# Mutating an antibody Fv against the sulfur carrier protein ThiS

The starting design was an antibody Fv modelled against the strands and adjoining loops of ThiS, a sulfur carrier protein from Bacteroidales.

Target sequence: MKIKLNDQYHEVEDGTSLASFVESIGLKPNGIAVAINFEVVPKDKWAETFLSDRLELMLIHAVSGG

Starting design: VH: QVQLQESGPGLVKPSETLSLTCTVSGGSIRNALYLWGWIRQPPGKGLEWIGSILHSGRALYNPSLKSRVTISVDTSKNQFSLKMNSMTAADTAVYYCARLLIEVREGEEPQLTANVDYWGQGTLVTVSS VL: QSALTQPPSVSGAPGQRVAISCTGSSADVEPNPIVHWYQQLPRTAPKLLIYGNNRRASGVPDRFSGSQSGTSASLVITGLQPEDEADYFCQSFIESRKVTVFGTGTKVTVL

In silico complex, binder last:
């Protein structure tokens, strides 16, 4: 299946989790957030969040809640 | 330095379709951190968000306007556009194009937000009655 | 349709402090919203003033500050100057509804 991140598609196996996807493309979790359809996926939910074909991921700069 | 410039007719007849284009210079519309938006202000009144679009084509709309609004993007021309059907005198306003920066505020419950960090200069659209 | 409520006007003499509230209804805002503020000088486009509740945009003097508590936010201007006479709008993004909402606007008058 194909996952859209920024202006590019990435090929992944069916059943890939968000956690596995982020690791596969070499992203470090610090300082980033991921959203699907403008809703943030909390980092502790990445391993149980499974991707679907042609899903668009939003990679967003994360700032402190201060 | 990013600049936004609205273009289109300043006069629209009642029941006709408004068509505006925003040309972006000094930066690329293909940046996934931004929404590209349309905001209007009737004379002497407040700001109303019409809608916003990602460079991918995913659009968000004000529910009260959604039935007659279409926003589109042309990344090859570094432009995005507004079409609004069935114009009436109540639609007379200054129309702004805008860039909205998307951020996430971290915390126990992370929150997505967007602020308008660049505004066009605005174009007055009058609907003659 | 949905809007954040602001007072229509506030005024102060030069050097004084003014505050502008921005309040959503419980149906239209998340608990603990993130609020941004814009200044609109007469006959000009708005410009970003404060973002993320309390961060100043580039070039904004430190006499402008923002805060948020509960479902409300506040913009404070200390040391009020004649050039601060403008309309001020708050704005938030409602994540659950995927909408951008502006406040009703506040005219600041410098006496």
């Amino acid at each position: 299946m194909k996952i859209k991140l920024n202006d590019q598609y990435h090929e992944v196996e069916d059943g890939t989790s968000l956690a596995s996807f982020v690791e596969s493309i070499g992203l470090k979790p610090n300082g980033i957030a991921v959203a699907i359809n403008f809703e943030v996926v909390p980092k502790d939910k990445w391993a149980e969040t499974f991707l679907s074909d042609r899903l668009e991921l939003m990679l967003i700069h994360a700032v402190s809640g201060g | 330095q990013v600049q936004l410039q609205e273009s289109g007719p300043g006069l629209v007849k009642p029941s006709e379709t408004l068509s505006l284009t925003c040309t972006v210079s000094g930066g690329s519309i293909r940046n996934a951190l931004y929404l590209w938006g349309w905001i209007r202000q009737p004379p002497g009144k407040g700001l109303e968000w019409i809608g916003s679009i990602l460079h991918s084509g995913r659009a968000l709309y004000n529910p009260s306007l959604k039935s007659r609004v279409t926003i589109s993007v042309d990344t090859s021309k570094n432009q995005f556009s507004l079409k609004m059907n069935s114009m009436t005198a109540a639609d007379t306003a200054v129309y702004y194009c805008a860039r909205l920066l998307i951020e996430v505020r971290e915390g126990e419950e992370p929150q997505l937000t967007a602020n308008v960090d660049y505004w066009g200069q605005g174009t007055l659209v009058t609907v003659s009655s | 349709q949905s809007a954040l409520t602001q007072p229509p006007s506030v005024s102060g003499a030069p050097g004084q402090r003014v505050a502008i509230s921005c309040t959503g209804s419980s149906a239209d805002v998340e608990p603990n919203p993130i609020v941004h503020w814009y200044q609109q000088l007469p006959r000009t486009a708005p410009k970003l003033l404060i973002y993320g509740n309390n961060r100043r945009a580039s070039g904004v003097p430190d006499r402008f500050s923002g805060s948020q508590s509960g479902t409300s936010a506040s913009l404070v201007i200390t040391g009020l100057q004649p050039e601060d006479e403008a309309d001020y709008f708050c704005q938030s993004f409602i994540e659950s509804r995927k909408v951008t909402v502006f406040g009703t606007g506040t005219k600041v008058t410098v006496l």

All structures and binding effects described here were computed and await experimental testing. Residues are numbered sequentially along each chain, not by an antibody convention.

In the third heavy-chain binding loop, CDR-H3, Val104 and Glu106 formed backbone hydrogen bonds along the target's C-terminal stretch, while Ile102 rested on target Ile60. Several heavy-chain leucines surrounded target Phe38, CDR-H2 reached target Asp7, Asn37 and Glu56, and light-chain Lys98 formed a salt bridge with target Glu39.

## Heavy-chain Arg58Glu and Leu112Phe

Under Arg58Glu and Leu112Phe, predicted affinity fell sharply. Heavy-chain Glu58 lost the arginine's hydrogen bond to target Asn37 and placed a negative charge near target Glu56. Heavy-chain Phe112 kept the leucine's contacts and added target Met58. Charge repulsion was a plausible cause, although the mutations were not tested separately. The starting Fv remained the working design.

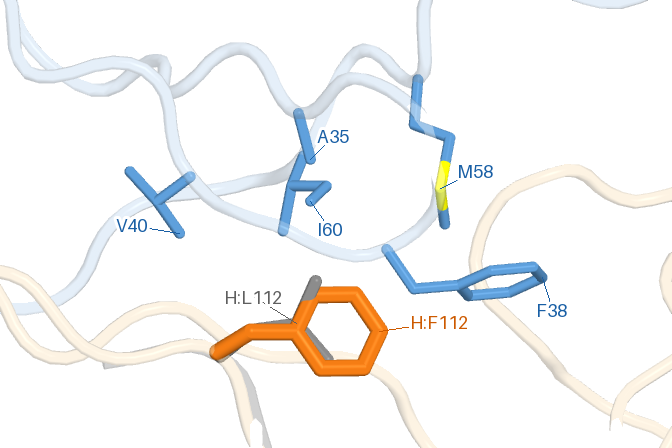
Heavy-chain Leu112Phe near target Phe38, Met58 and Ile60, with the old side chain gray, the new one orange and target residues blue. These views use one predicted model apiece and draw its polar contacts as dashes; the text goes by what most predictions agree on, which may be fewer bonds.

## Heavy-chain Arg30Ser and light-chain Thr100Ser

With Arg30Ser and Thr100Ser made, the Fv was predicted to bind better. Heavy-chain residue 30 only grazed target Asp7 before and after, and light-chain residue 100 had no lasting target contact. The contacts did not explain the gain. Both mutations entered the working design.

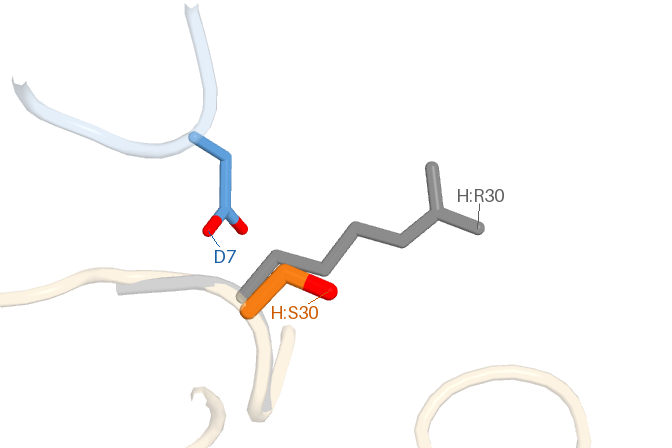
Heavy-chain Arg30Ser near target Asp7.

## Heavy-chain Ala32Ser, Val104Leu and Glu106His

This triple variant was a much weaker binder by prediction and was discarded. Previously, heavy-chain Ala32 had made no steady contact, Val104 had nestled among target Ala33, Val40 and Ile60, and heavy-chain Glu106 had paired with target Lys43. The variant could not be placed reliably on ThiS, so crowding by leucine and loss of the salt bridge were only possible explanations.

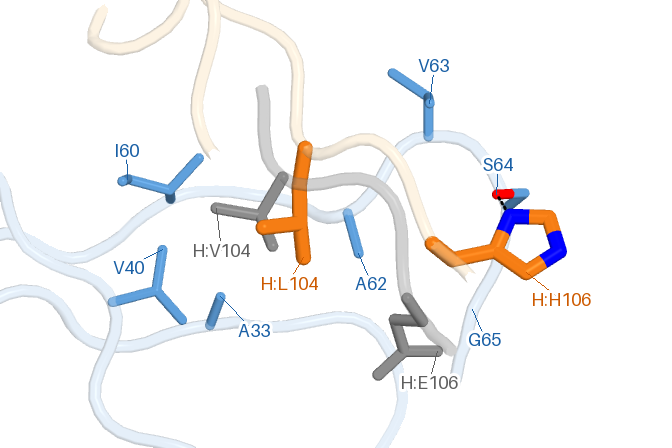
Heavy-chain Val104Leu and Glu106His with target Ala33, Val40, Ile60 and Val63.

## Heavy-chain Ala32Ser and His55Tyr

Ala32Ser and His55Tyr were expected to leave the Fv binding less tightly. Yet heavy-chain Ser32 gained hydrogen bonds to target Asn6 and the Leu59 backbone, and heavy-chain Tyr55 replaced histidine's bond to target Asp7 with bonds to the backbone of Asn6 and Asp7. Light-chain Glu95 lost its bond to the target Val40 backbone, but the contacts gave no clear reason for the decline. The working design was unchanged.

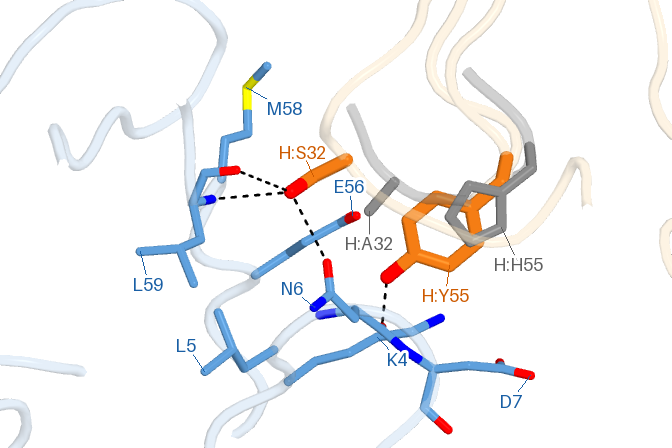
Heavy-chain His55Tyr and Ala32Ser near target Asn6, Asp7, Met58 and Leu59.

## Heavy-chain Ser56Thr and Gly107Ser

Ser56Thr and Gly107Ser made the Fv a far looser binder in the model and were set aside. Heavy-chain Ser56 had hydrogen-bonded to target Glu56, which threonine merely brushed. Heavy-chain residue 107 had no steady target contact in either form. The missing bond may have contributed, but hardly explained so large a drop.

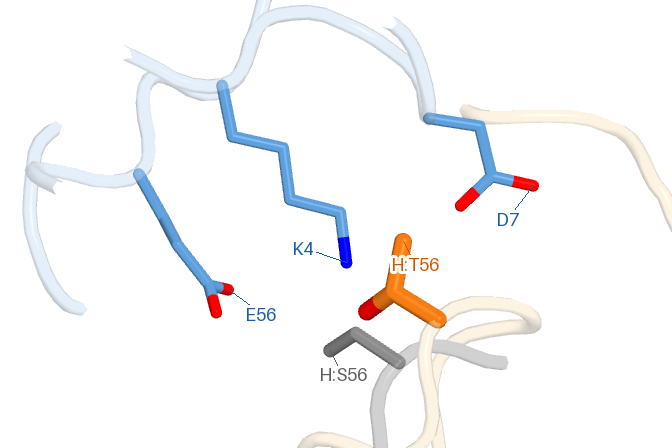
Heavy-chain Ser56Thr near target Lys4, Asp7 and Glu56.

## Heavy-chain Ala32Ser, His55Tyr and Ile102Leu

Predicted binding with Ala32Ser, His55Tyr and Ile102Leu improved, and all three were kept. Heavy-chain Ser32 and Tyr55 formed the same hydrogen bonds as in the earlier double variant, and the tyrosine also reached target Lys4. Heavy-chain Leu102 lay against target Ile60, as isoleucine had.

Only Ile102Leu separated this variant from that unfavorable pair, so it made the difference in this background. Moving the side-chain branch away from the backbone may have let the neighboring loops settle more comfortably.

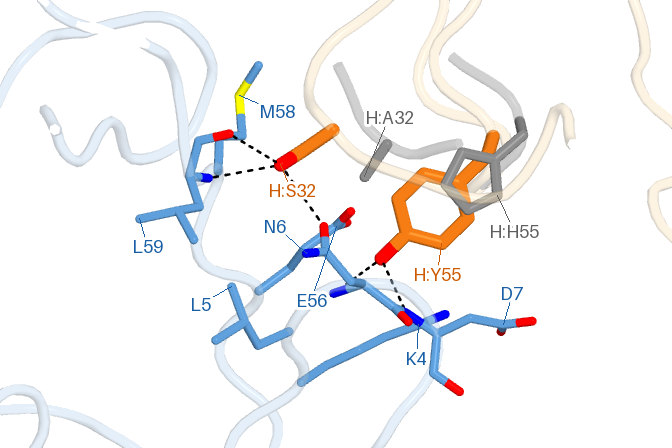
Heavy-chain His55Tyr and Ala32Ser near target Lys4, Asn6, Asp7 and Leu59.

## Heavy-chain Leu35Phe, Leu54Tyr and Pro110Tyr

Under these three aromatic mutations, computed affinity dropped steeply, and none was retained. Each ring kept its predecessor's partners: target Phe38, Met58, and Val40 with Pro42, respectively. Heavy-chain Tyr54 also touched target Glu56, but heavy-chain Ser32, Tyr55 and Glu106 each lost some packing. The added bulk may have displaced its neighbors.

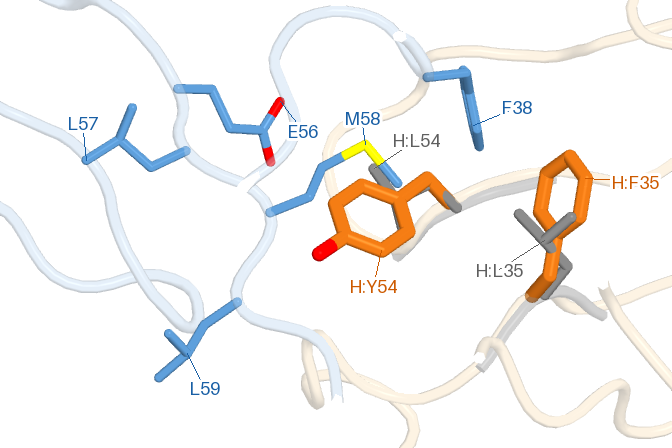
Heavy-chain Leu54Tyr and Leu35Phe near target Phe38, Glu56 and Met58.

## Heavy-chain Arg58Lys and Gly107Ser

Once Arg58Lys and Gly107Ser were made, the Fv was expected to bind better, and both joined the working design. Heavy-chain Lys58 preserved arginine's contacts with target Asn37 and Phe38 and added a salt bridge to target Glu56, which also gained a hydrogen bond from heavy-chain Tyr55. Heavy-chain Ser107 made no persistent contact. Charge pairing would fit both this result and the earlier decline with glutamate, although the lysine was never tested alone.

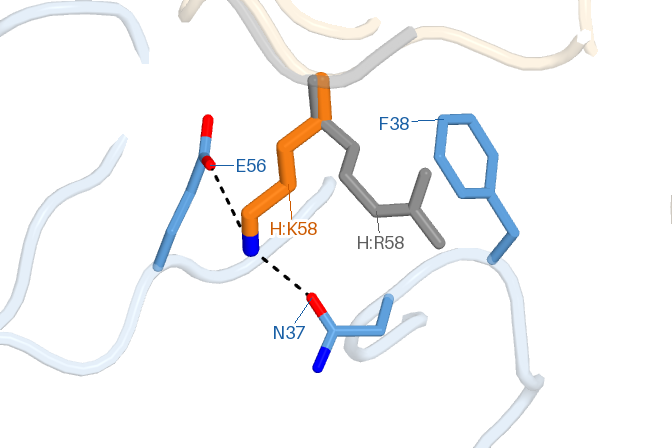
Heavy-chain Arg58Lys near target Asn37, Phe38 and Glu56.

## Heavy-chain Tyr55Arg, Leu102Arg and Val104Leu

As a variant of the working design, this combination was a far weaker predicted binder and was rejected. No dependable bound arrangement emerged. It removed the tyrosine that bonded to target Asn6, Asp7 and Glu56, and introduced a charge where leucine had met the hydrophobic target Ile60. Heavy-chain Val104Leu had now appeared in both variants that could not be placed, which made it suspect without proving it responsible.

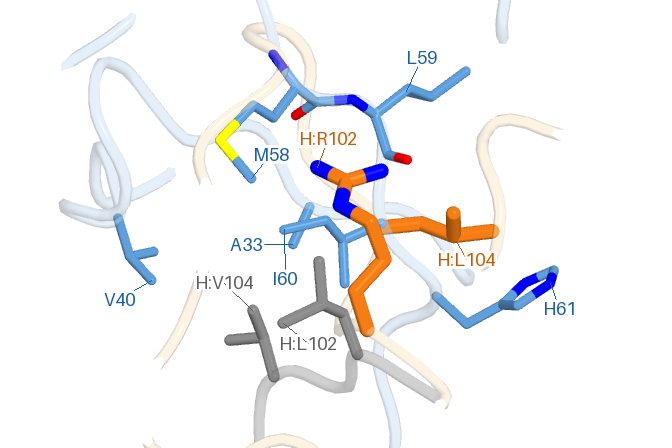
Heavy-chain Val104Leu and Leu102Arg laid onto the earlier design's pose, near target Ala33, Val40 and Ile60.

## Heavy-chain Ser56Thr and light-chain Val99Ile

Ser56Thr and Val99Ile left the modelled Fv binding about as tightly and were not adopted. Heavy-chain Thr56 touched target Glu56 without serine's hydrogen bond, while light-chain residue 99 had no stable contact before or after. The bond therefore seemed dispensable here, and the earlier large loss involving Ser56Thr probably depended on its companion mutation or background.

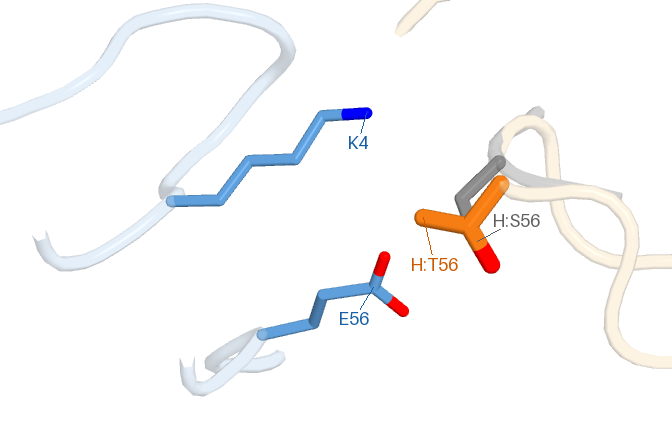
Heavy-chain Ser56Thr near target Lys4 and Glu56.

## Heavy-chain Leu102Trp and Arg105Leu

Leu102Trp and Arg105Leu were predicted to make a looser binder, and neither was kept. Heavy-chain Trp102 spread beyond target Ile60 to Phe38 and Met58, and heavy-chain Leu105 touched target Val63 as well as Gly65. However, heavy-chain Leu35 lost target Phe38 and heavy-chain Val104 lost target Val40. The new packing may have come at the expense of the existing fit.

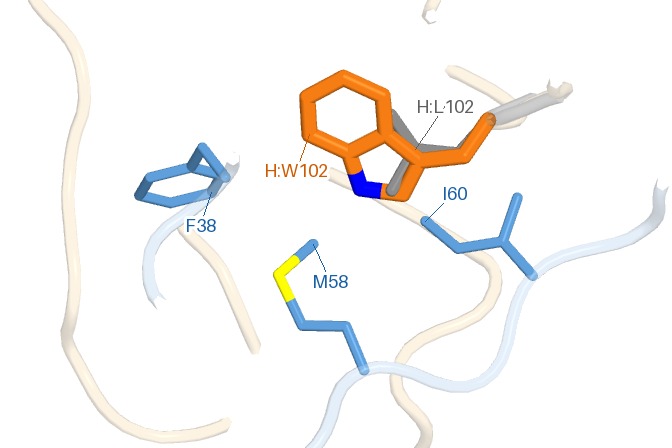
Heavy-chain Leu102Trp near target Phe38, Met58 and Ile60.

## Heavy-chain Leu54Pro and Leu102Tyr

Computed binding with Leu54Pro and Leu102Tyr worsened greatly, so the working design stood. Heavy-chain residue 54 exchanged target Met58 for Phe38, while heavy-chain Tyr102 contacted target Met58 in addition to Ile60. Heavy-chain Ser32 lost its hold on target Asn6 and Met58. Either proline's constrained backbone or the bulky ring could have disturbed that region.

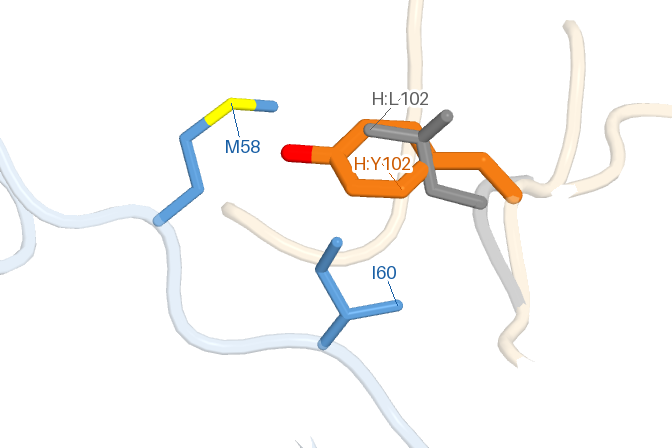
Heavy-chain Leu102Tyr near target Met58 and Ile60.

## Heavy-chain Ser30Arg and Tyr55His

Under the reversions Ser30Arg and Tyr55His, predicted affinity went down markedly. Heavy-chain Arg30 only skimmed target Asp7, against which serine had by now settled. Heavy-chain His55 still touched target Asp7 but made none of tyrosine's hydrogen bonds, and heavy-chain Ser32 lost contacts too. This suggested that CDR-H1 and CDR-H2 supported each other. Serine and tyrosine stayed.

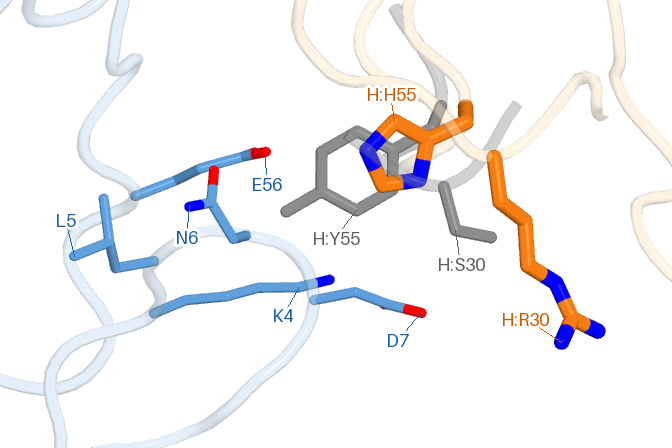
Heavy-chain Tyr55His and Ser30Arg near target Lys4, Asn6, Asp7 and Glu56.

## Heavy-chain Leu33Asn and Arg105Ile

With Leu33Asn and Arg105Ile in place, the Fv was expected to bind worse, and the pair was dropped. Heavy-chain Asn33 kept leucine's contact with target His61 and added a bond to its backbone, while heavy-chain Ile105 scarcely reached target Gly65, arginine's former partner. Heavy-chain Ser32 and Tyr55 also lost contacts. The new bond may not have repaid the cost of stripping water from an amide.

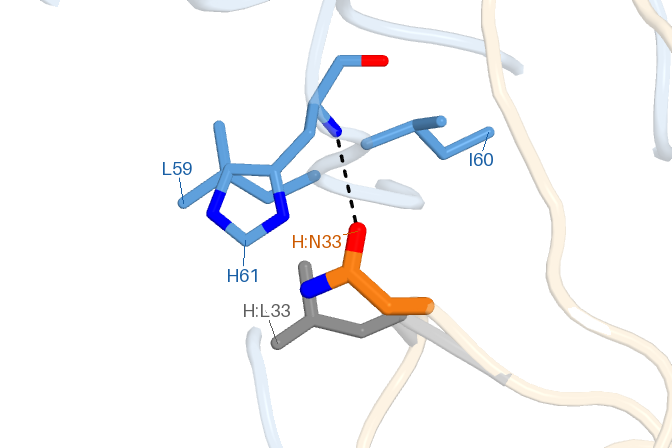
Heavy-chain Leu33Asn near target Leu59, Ile60 and His61.

## Heavy-chain Leu102Gly and light-chain Glu95Asp

The variant carrying Leu102Gly and Glu95Asp was computed to be a much weaker binder and was not pursued. Glycine gave up nearly all of leucine's contact with target Ile60, possibly leaving a gap and a floppier loop. Light-chain residue 95 merely traded a glancing contact with target Val40 for one with Phe38, making the glycine the likelier cause.

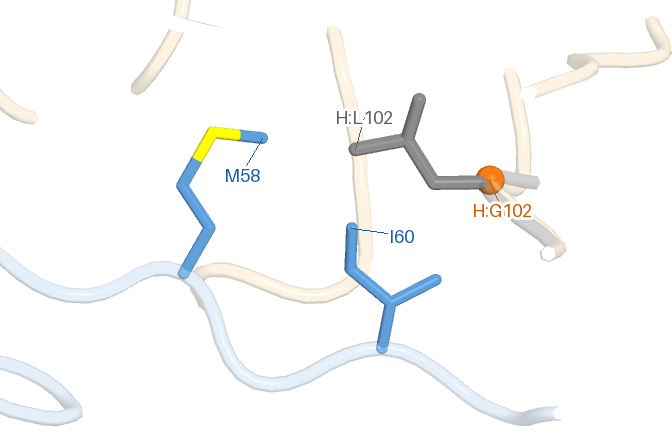
Heavy-chain Leu102Gly near target Met58 and Ile60.

## Heavy-chain Leu33Asn and Arg105Glu

Leu33Asn and Arg105Glu were predicted to leave the Fv binding less tightly and were not carried forward. Heavy-chain Asn33 bonded to the target His61 backbone but lost leucine's packing, and heavy-chain residue 105 shifted from target Gly65 to Val63. Both variants containing Leu33Asn declined, hinting at a preference for leucine, although both also removed heavy-chain Arg105.

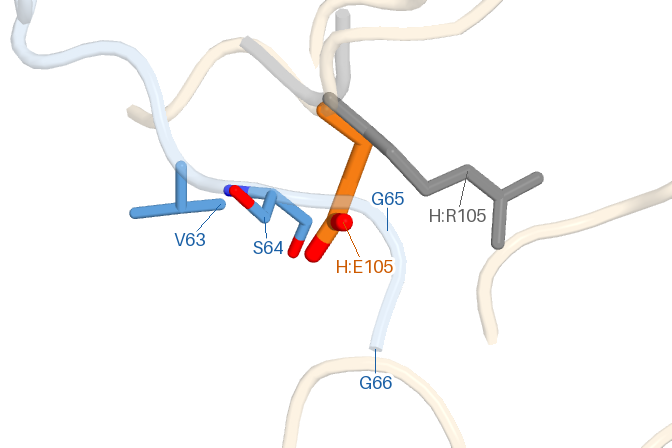
Heavy-chain Arg105Glu near target Val63, Ser64 and Gly65.

## The final design

The best design was the one established by the Arg58Lys and Gly107Ser variant. It carried heavy-chain Arg30Ser, Ala32Ser, His55Tyr, Arg58Lys, Ile102Leu and Gly107Ser, plus light-chain Thr100Ser. Its interface was modelled with confidence, and its predicted binding was far better than at the start.

Final sequence: VH: QVQLQESGPGLVKPSETLSLTCTVSGGSISNSLYLWGWIRQPPGKGLEWIGSILYSGKALYNPSLKSRVTISVDTSKNQFSLKMNSMTAADTAVYYCARLLLEVRESEEPQLTANVDYWGQGTLVTVSS VL: QSALTQPPSVSGAPGQRVAISCTGSSADVEPNPIVHWYQQLPRTAPKLLIYGNNRRASGVPDRFSGSQSGTSASLVITGLQPEDEADYFCQSFIESRKVSVFGTGTKVTVL

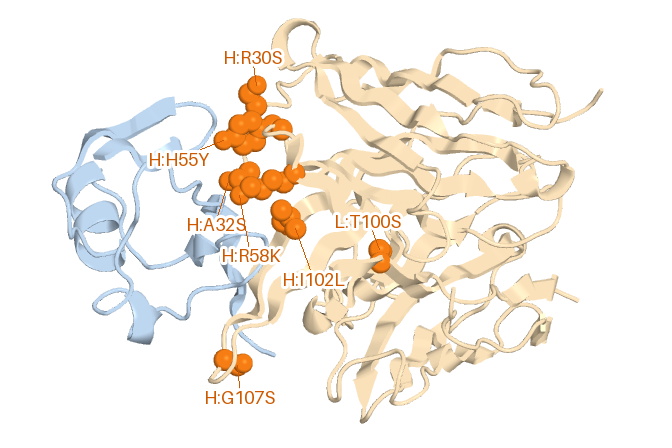
The final complex, with ThiS pale blue, the Fv pale orange and side chains that differ from the start as orange spheres.

## What ThiS wants from a binder

The predictions favored moderately sized aliphatic side chains over target Phe38, Val40, Met58 and Ile60, supplied by heavy-chain Leu35, Leu54, Leu60, Leu102, Val104, Pro110 and Leu112. Heavy-chain Val104 and Glu106 paired with the target's C-terminal backbone. At the polar edge, the favored combination was a small hydroxyl side chain at heavy-chain position 32 and tyrosine at 55, both bonding around target Asn6, provided that leucine occupied heavy-chain position 102. Complementary charges completed the interface: heavy-chain Lys58 with target Glu56, heavy-chain Glu106 with target Lys43, and light-chain Lys98 with target Glu39.

In the heavy chain, the predictions disfavored variants with an acid at 58, asparagine at 33, proline at 54, leucine at 104, glycine or arginine at 102, or extra aromatic rings over the hydrophobic patch. These mutations all came with others, so each warning is provisional. Overall, the predictions favored preserving the snug fit of the loops over simply adding contacts.